The binder covered a largely helical face of the bacterial ribonuclease VapC, where nonpolar side chains from helices and adjoining strands lay among acidic and other polar residues. The starting design, a 73-residue minibinder, met this surface with its first two helices. All structures were computed, and the effect of each sequence change was inferred from those predictions rather than measured.

Target sequence: MGILEAITGTRVYLDTNIFIYAVEGYAEFQALLNELFEAFDNGSLKAITSELTLAEVLVKPLIENNTEVCLIYENAIQNSQLLKVVPINRKILIESARLRTMINLRLPDAIHGATAILNGCETFLTNDKRLEALSGINVLILSNLLSS

Starting binder sequence: ERRRRERERERERIRREVEKFMFFMLRMLGRMKNDPDLRPIREEWVELIRSGDLYGLVPLMADLKYLDIVAGR

The two are predicted to dock like this:
């Protein structure tokens, strides 16, 4: 099943790993990301993520003193016509706490989940299987979509 | 005064053009990392971003889009 056929609705939440796979050039995900990203570029899908995503992607290149990769992430993860980057506000934090009473999630994962839910995302793209426990949203594990 | 407003409008229009290809460029940056023939182009792209040279970014994006569509790179 192709990634576009697996996606529900038009509002797709992208977690941190989606950006990492694109920027670091993970060959196994190249075909899936090509298809997905073309849909974002042509407007058939809307991409949503969190300001938390920026904080998470920057750790590795900062440790490595890789200023090029830092610049790429900072340029890509900002509000634009194609990507909504949601600030972490009190409503999201309260919802993330509620999610953690129901699901065994770490706080960063709960913030991603709460952000997606409160912003009406219909699909949640991730490679973290623990997020499958989110209810009310179509959680797609990217590695499960690989052909083999 | 008026000249300044005209330059700001032109720069904002170019910024919007660059934004229309954001996910394409993100994808291409990853592909260029893995292809040694394209690495010099990736370095040019990063330097244009670093310097804020929006005018240089537009023709580079057009060239990369052409390569992606017709050459399959």
């Amino acid at each position: 099943m192709g990634i576009l056929e697996a996606i529900t609705g038009t509002r797709v939440y992208l977690d941190t790993n989606i950006f990492i796979y694109a920027v670091e050039g993970y060959a196994e995900f190249q075909a899936l990301l090509n298809e997905l990203f073309e849909a974002f570029d042509n407007g058939s899908l809307k991409a949503i993520t969190s300001e938390l995503t920026l904080a998470e992607v920057l750790v590795k290149p900062l440790i490595e003193n890789n200023t090029e990769v830092c610049l790429i992430y900072e340029n890509a993860i900002q509000n634009s016509q194609l990507l909504k980057v949601v600030p972490i506000n009190r409503k999201i934090l309260i919802e993330s706490a509620r999610l953690r009473t129901m699901i065994n999630l770490r706080l960063p994962d709960a913030i991603h989940g709460a952000t997606a839910i409160l912003n009406g995302c219909e699909t949640f793209l991730t490679n973290d299987k623990r997020l499958e426990a989110l209810s009310g949203i179509n959680v797609l594990i990217l590695s499960n979509l690989l052909s083999s | 005064e008026r000249r300044r407003r005209e330059r700001e409008r032109e720069r904002e229009r170019i910024r919007r053009e660059v934004e229309k290809f954001m996910f394409f460029m993100l994808r291409m940056l990853g592909r260029m990392k893995n292809d040694p023939d394209l690495r010099p182009i990736r370095e040019e792209w990063v330097e244009l971003i670093r310097s804020g040279d929006l005018y240089g970014l537009v023709p580079l994006m057009a060239d990369l889009k052409y390569l992606d569509i017709v050459a399959g790179r």

## Design 1: D68->Y

With the starting sequence as the baseline, D68->Y left predicted affinity about the same. Neither aspartate nor tyrosine made steady target contact from this position in the binder's third helix. A salt bridge appeared elsewhere, between binder R27 and target D41, without evident benefit. The parent sequence was kept.

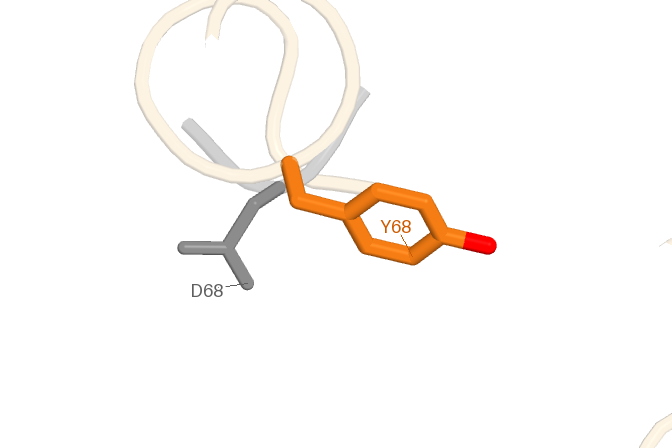
Binder D68->Y, with no target residue near enough to draw; close-ups show the old side chain in gray, the new in orange and target residues in blue. Dashes in these pictures mark polar contacts in a single prediction; some don't hold up in repeat predictions, and the text doesn't count them.

## Design 2: F23->Y

With F23->Y in place, the binder was predicted to bind more loosely. F23, in the first helix, had nestled among target L14, F37, F40, A47, L82 and L83, while its backbone hydrogen-bonded to target D41. The tyrosine variant could not be placed reliably. Its hydroxyl may have been costly to bury in this nonpolar pocket, and the substitution was dropped.

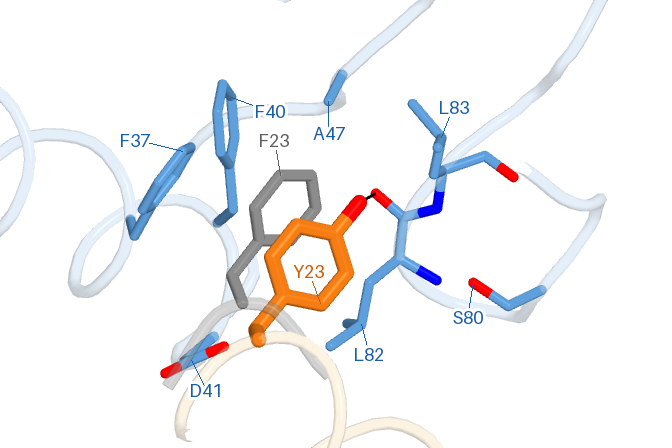
Binder F23->Y with target F37, F40, D41, A47, S80, L82 and L83.

## Design 3: F23->V

For predicted binding, F23->V was detrimental. No dependable binding geometry emerged, so its contacts were unknown. Valine is nonpolar but short and branched, and probably could not span the pocket that the phenyl ring had filled. F23 was retained.

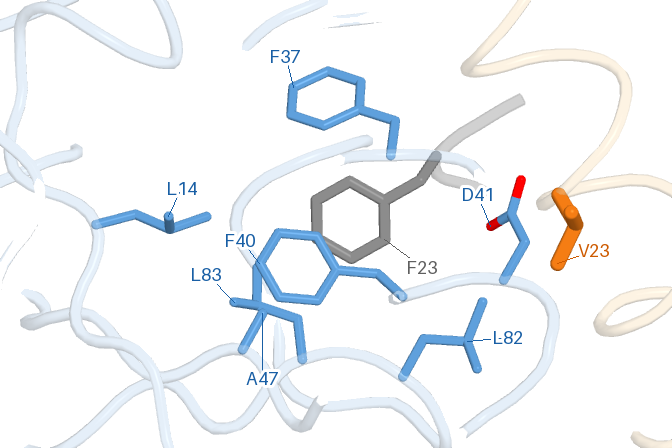
Binder F23->V, overlaid on the parent's pose, with target L14, F37, F40, D41, A47, L82 and L83.

## Design 4: R27->F

The R27->F variant was much like the parent sequence in predicted binding. In the first helix, arginine had rested against target N34, whereas phenylalanine lay against target L33 and F37. Binder M22 gained contact with target N75, binder F24 with target F37, and binder K65 formed a salt bridge with target D41. However, binder F24 lost its backbone hydrogen bond to target D41, binder L26 left target F37, and binder K33 left target E24. These shifts may have cancelled out, and R27 stayed.

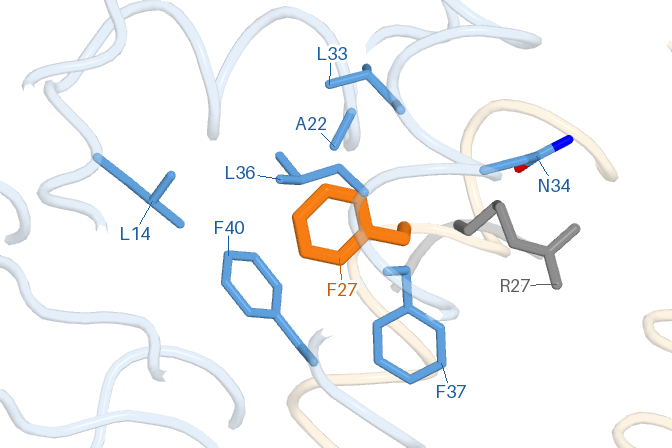
Binder R27->F with target L14, A22, L33, N34, L36, F37 and F40.

## Design 5: M22->F

Predicted binding with M22->F held steady. This first-helix methionine had touched target L82 and L83; phenylalanine did the same and also reached target A76. Either nonpolar side chain seemed adequate for the patch, and the parent sequence was unchanged.

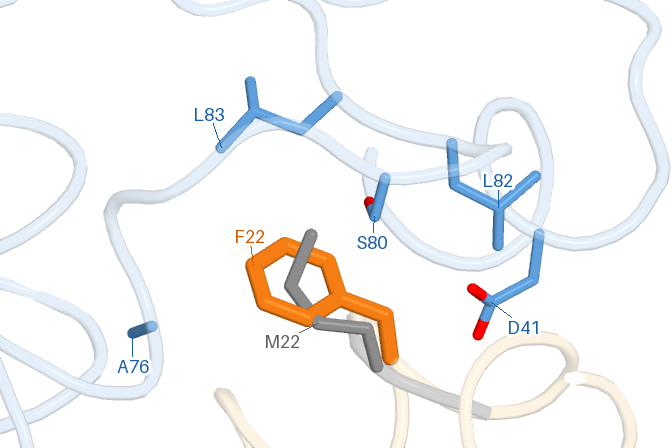
Binder M22->F with target D41, A76, S80, L82 and L83.

## Design 6: F21->N

In the computational screen, F21->N was predicted to strengthen binding. Phenylalanine at this first-helix position had made no persistent target contact, and asparagine only grazed target D41 and L82. Such marginal contacts did not explain the gain, although a small polar residue may have suited the edge of the interface better than an unused ring. This variant became the parent sequence.

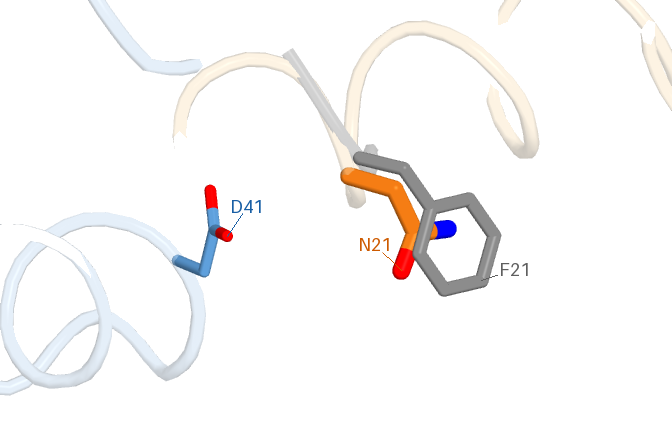
Binder F21->N with target D41.

## Design 7: R27->F

Relative to the new parent sequence, R27->F lowered predicted affinity. In this background, binder R27 lay against target N34 and F37 and hydrogen-bonded to that asparagine. The variant's placement was uncertain. A phenyl ring cannot supply that hydrogen bond, which might explain why a previously tolerated substitution now carried a cost. It was not adopted.

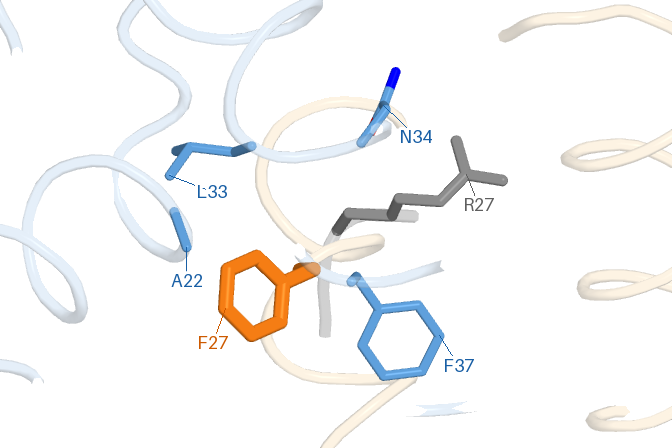
Binder R27->F with target A22, L33, N34 and F37.

## Design 8: F23->V

Once F23->V was introduced into the N21 background, the binder was predicted to bind far more loosely. Binder F23 had occupied the same nonpolar pocket as before, and the valine variant again lacked a trustworthy pose. Too little bulk remained the likely cause, and the parent sequence stood.

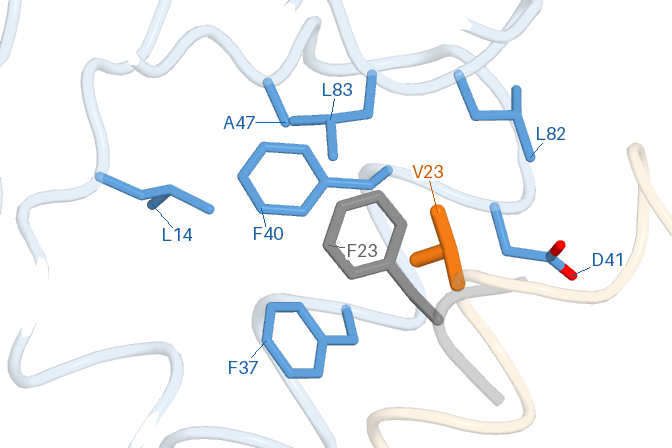
Binder F23->V with target L14, F37, F40, D41, A47, L82 and L83.

## Design 9: F23->L

In terms of predicted binding, F23->L was strongly detrimental, and the complex could not be modelled with confidence. Leucine reaches further than valine but lacks the broad, flat ring that had met target F37 and F40. Hydrophobicity alone therefore seemed insufficient for this pocket, and F23 was kept.

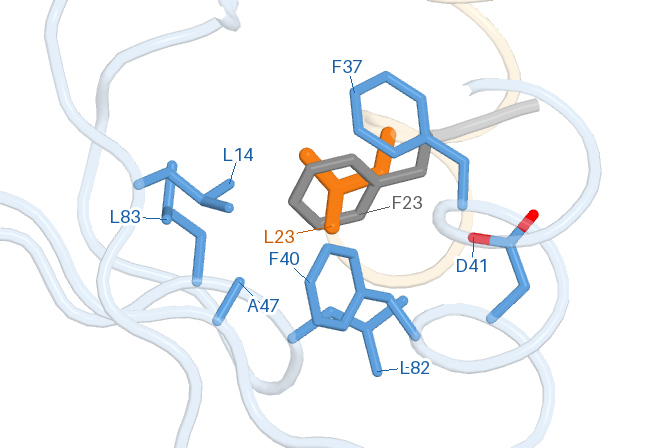
Binder F23->L with target L14, F37, F40, D41, A47, L82 and L83.

## Design 10: E19->S and K20->I

The variant combining E19->S and K20->I was predicted to be a much weaker binder than the parent sequence. Both first-helix residues had only skimmed the target, E19 at the S80, Q81 and L82 loop, and K20 at target D41, Q81 and L82. No reliable pose was obtained. Removing the charges or introducing residues less favorable to a helix might have mattered, but the effects of the two substitutions could not be separated. Neither was kept.

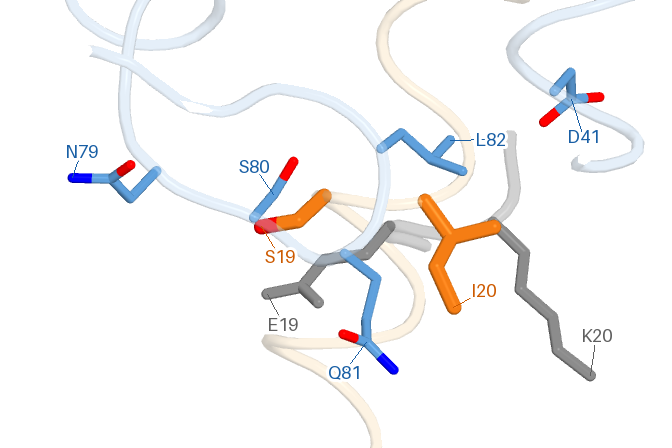
Binder E19->S and K20->I with target D41, N79, S80, Q81 and L82.

## Design 11: M22->F

Modelled binding with M22->F remained level in the N21 background. Methionine had contacted target L83; phenylalanine kept that contact and added target A76 and a backbone hydrogen bond to target D41. The extra contacts brought no clear advantage, so M22 remained.

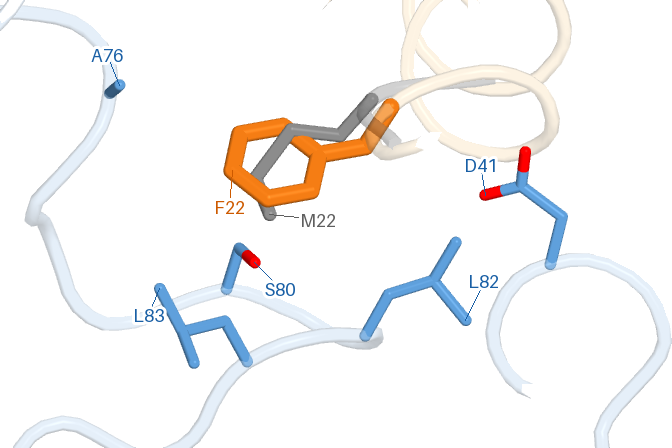
Binder M22->F with target D41, A76, S80, L82 and L83.

## Design 12: R31->V

The screen predicted that R31->V would strengthen binding. Arginine, in the first helix, had leaned on target Q30, which valine scarcely reached. The contacts offered no explanation, though a long, flexible side chain may have cost more to hold there than it contributed. V31 joined N21 in the parent sequence.

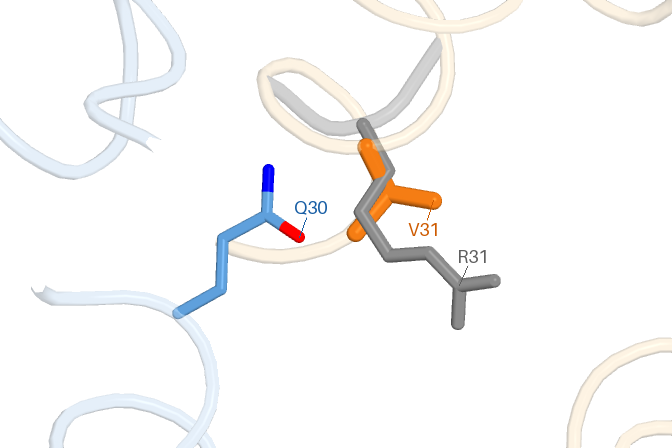
Binder R31->V with target Q30.

## Design 13: L29->F

Against the updated parent sequence, L29->F raised predicted affinity. This first-helix leucine had contacted only target I72, whereas phenylalanine extended across target V23, E68, V69 and I72. Binder R27 also gained target L33, and binder N34 hydrogen-bonded to the backbone of target E24. Binder L26 parted from target F37, binder K33 from target E24, and binder G30 lost a backbone hydrogen bond with target A22. Fuller coverage of a mostly nonpolar patch plausibly outweighed these losses, and F29 was carried forward.

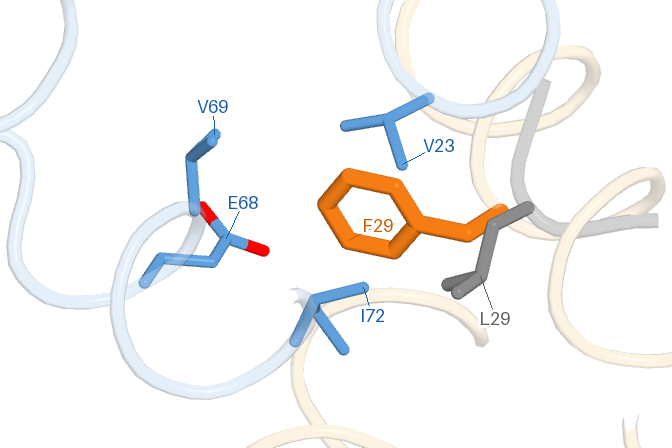
Binder L29->F with target V23, E68, V69 and I72.

## Design 14: S51->T

With S51->T introduced, the binder was expected to bind about as before. Neither residue engaged the target consistently from this second-helix position, so the added methyl group apparently had nothing to contribute. S51 was retained.

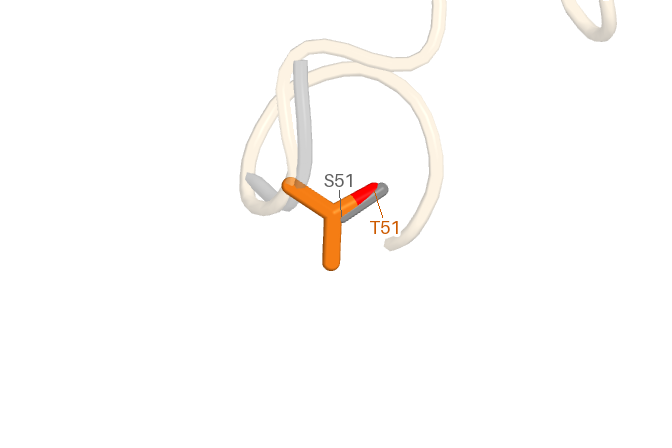
Binder S51->T, with no target residue near enough to draw.

## Design 15: F29->Y and R73->H

For predicted binding, F29->Y together with R73->H was beneficial. Binder Y29 preserved the ring contacts with target V23, E68, V69 and I72 and added a hydrogen bond to target E68, a natural partner for its hydroxyl. At the binder's C-terminus, arginine had made no lasting contact, and histidine just brushed target N34. The hydrogen bond was a plausible contributor, but neither substitution was tested alone. Both entered the parent sequence.

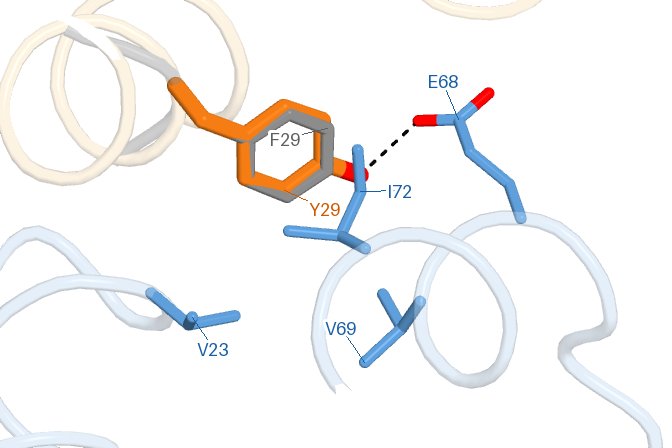
Binder F29->Y with target V23, E68, V69 and I72.

## Design 16: Y29->L and D68->Y

The variant carrying Y29->L and D68->Y was predicted to bind far more weakly than the parent sequence. Binder L29 touched only target I72, giving up the wider packing and the hydrogen bond to target E68, while binder position 68 stayed clear of the target. Binder E19 and V46 gained target S80 and I72, respectively, but binder M22 lost its backbone hydrogen bond to target D41, binder R27 its contact with target L33, and binder K33 its salt bridge with target E24. Since D68->Y had been neutral in an earlier background, loss of the ring was the likelier cause. Both substitutions were discarded.

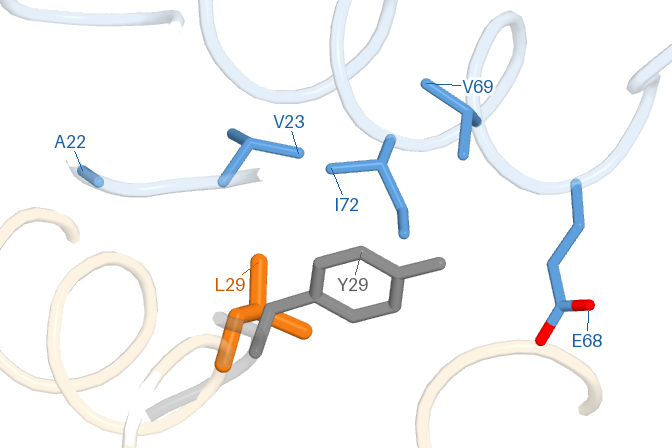
Binder Y29->L with target A22, V23, E68, V69 and I72.

## Design 17: R42->W

Predicted binding with R42->W worsened sharply. From the second helix, arginine had lain against target E68 and formed a salt bridge with it; tryptophan kept the contact but had no charge to offer. Binder Y29 also lost its hydrogen bond to target E68 and its packing on target E68 and V69. The bulky indole thus appeared to disturb a cluster organized around this glutamate, and R42 was kept.

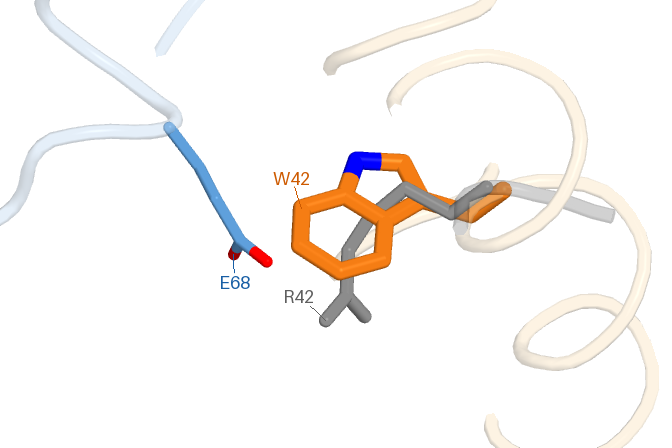
Binder R42->W with target E68.

## Design 18: F24->N

In the screen, F24->N was predicted to weaken binding greatly. Both residues hydrogen-bonded to target D41 through the backbone of the first helix. Elsewhere, binder K33 gained target V69 and binder L26 lost target F19. These changes did not account for so large an effect; the ring may instead have supported the binder's own fold. The substitution was not carried forward.

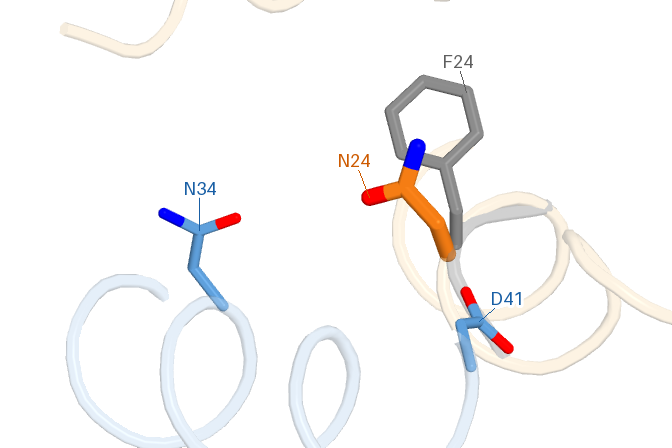
Binder F24->N with target N34 and D41.

## Design 19: F23->W

Compared with the parent sequence, F23->W kept predicted affinity near baseline. Tryptophan preserved all the contacts of binder F23, added packing on target F19 and D41, and hydrogen-bonded to the backbone of target L82. Binder M22 gained target L82, while binder L26 lost target F19. The pocket seemed to accept a larger aromatic group whose polar atom could find a partner, but there was no net gain, and F23 stayed.

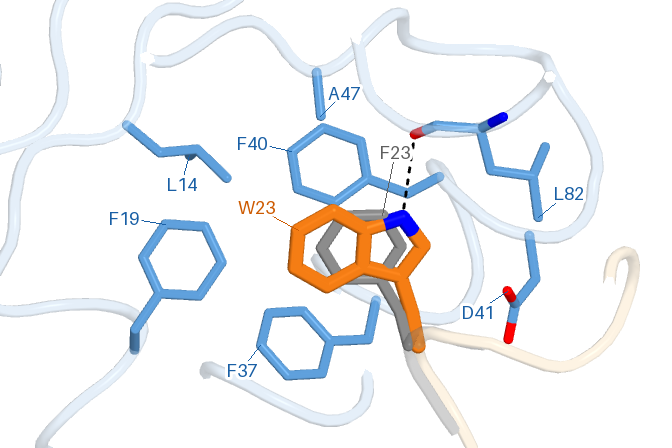
Binder F23->W with target L14, F19, F37, F40, D41, A47 and L82.

## The final design and the target's preferences

Design 15 was the best overall, differing from the start by F21->N, L29->Y, R31->V and R73->H. It was predicted to bind far better than the starting design, and its interface was modelled with confidence.

Final binder sequence: ERRRRERERERERIRREVEKNMFFMLRMYGVMKNDPDLRPIREEWVELIRSGDLYGLVPLMADLKYLDIVAGH

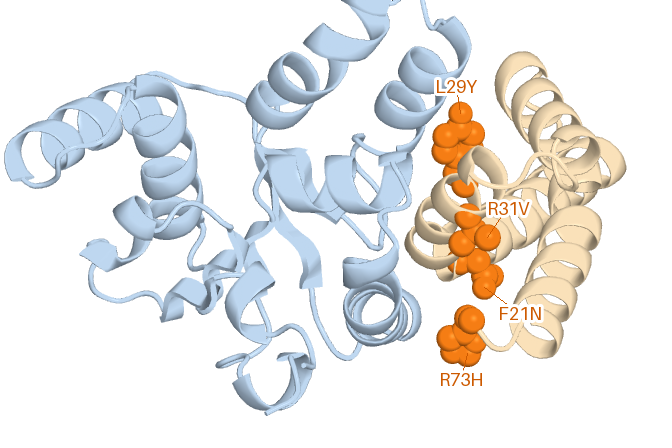
The final complex, with the target in pale blue, the binder in pale orange and side chains that differ from the start as orange spheres.

The predictions favored an interface built on two aromatic residues. Binder position 23 needed phenylalanine or tryptophan in the pocket formed by target L14, F37, F40, A47, L82 and L83. Binder position 29 preferred a ring across target V23, V69 and I72, with tyrosine also hydrogen-bonding to target E68. Arginine was favored at binder position 42, opposite that glutamate, and at position 27, beside target N34.

Around these residues, the backbone of binder positions 22 to 24 hydrogen-bonded to target D41, binder L26 covered target F19, A22, V23 and A76, and binder K33 paired with target E24. Binder W45, V46, I49 and R50 lined the target helix bearing E68, L71, I72 and N75, although they were never varied. Methionine and phenylalanine served equally at binder position 22, and the smaller N21 and V31 were preferred at the margins.

The predictions argued against valine, leucine or tyrosine at binder position 23, leucine at 29, tryptophan at 42, asparagine at 24, phenylalanine at 27 once N21 was present, and the combination of S19 and I20. Additional contacts did not by themselves ensure tighter predicted binding.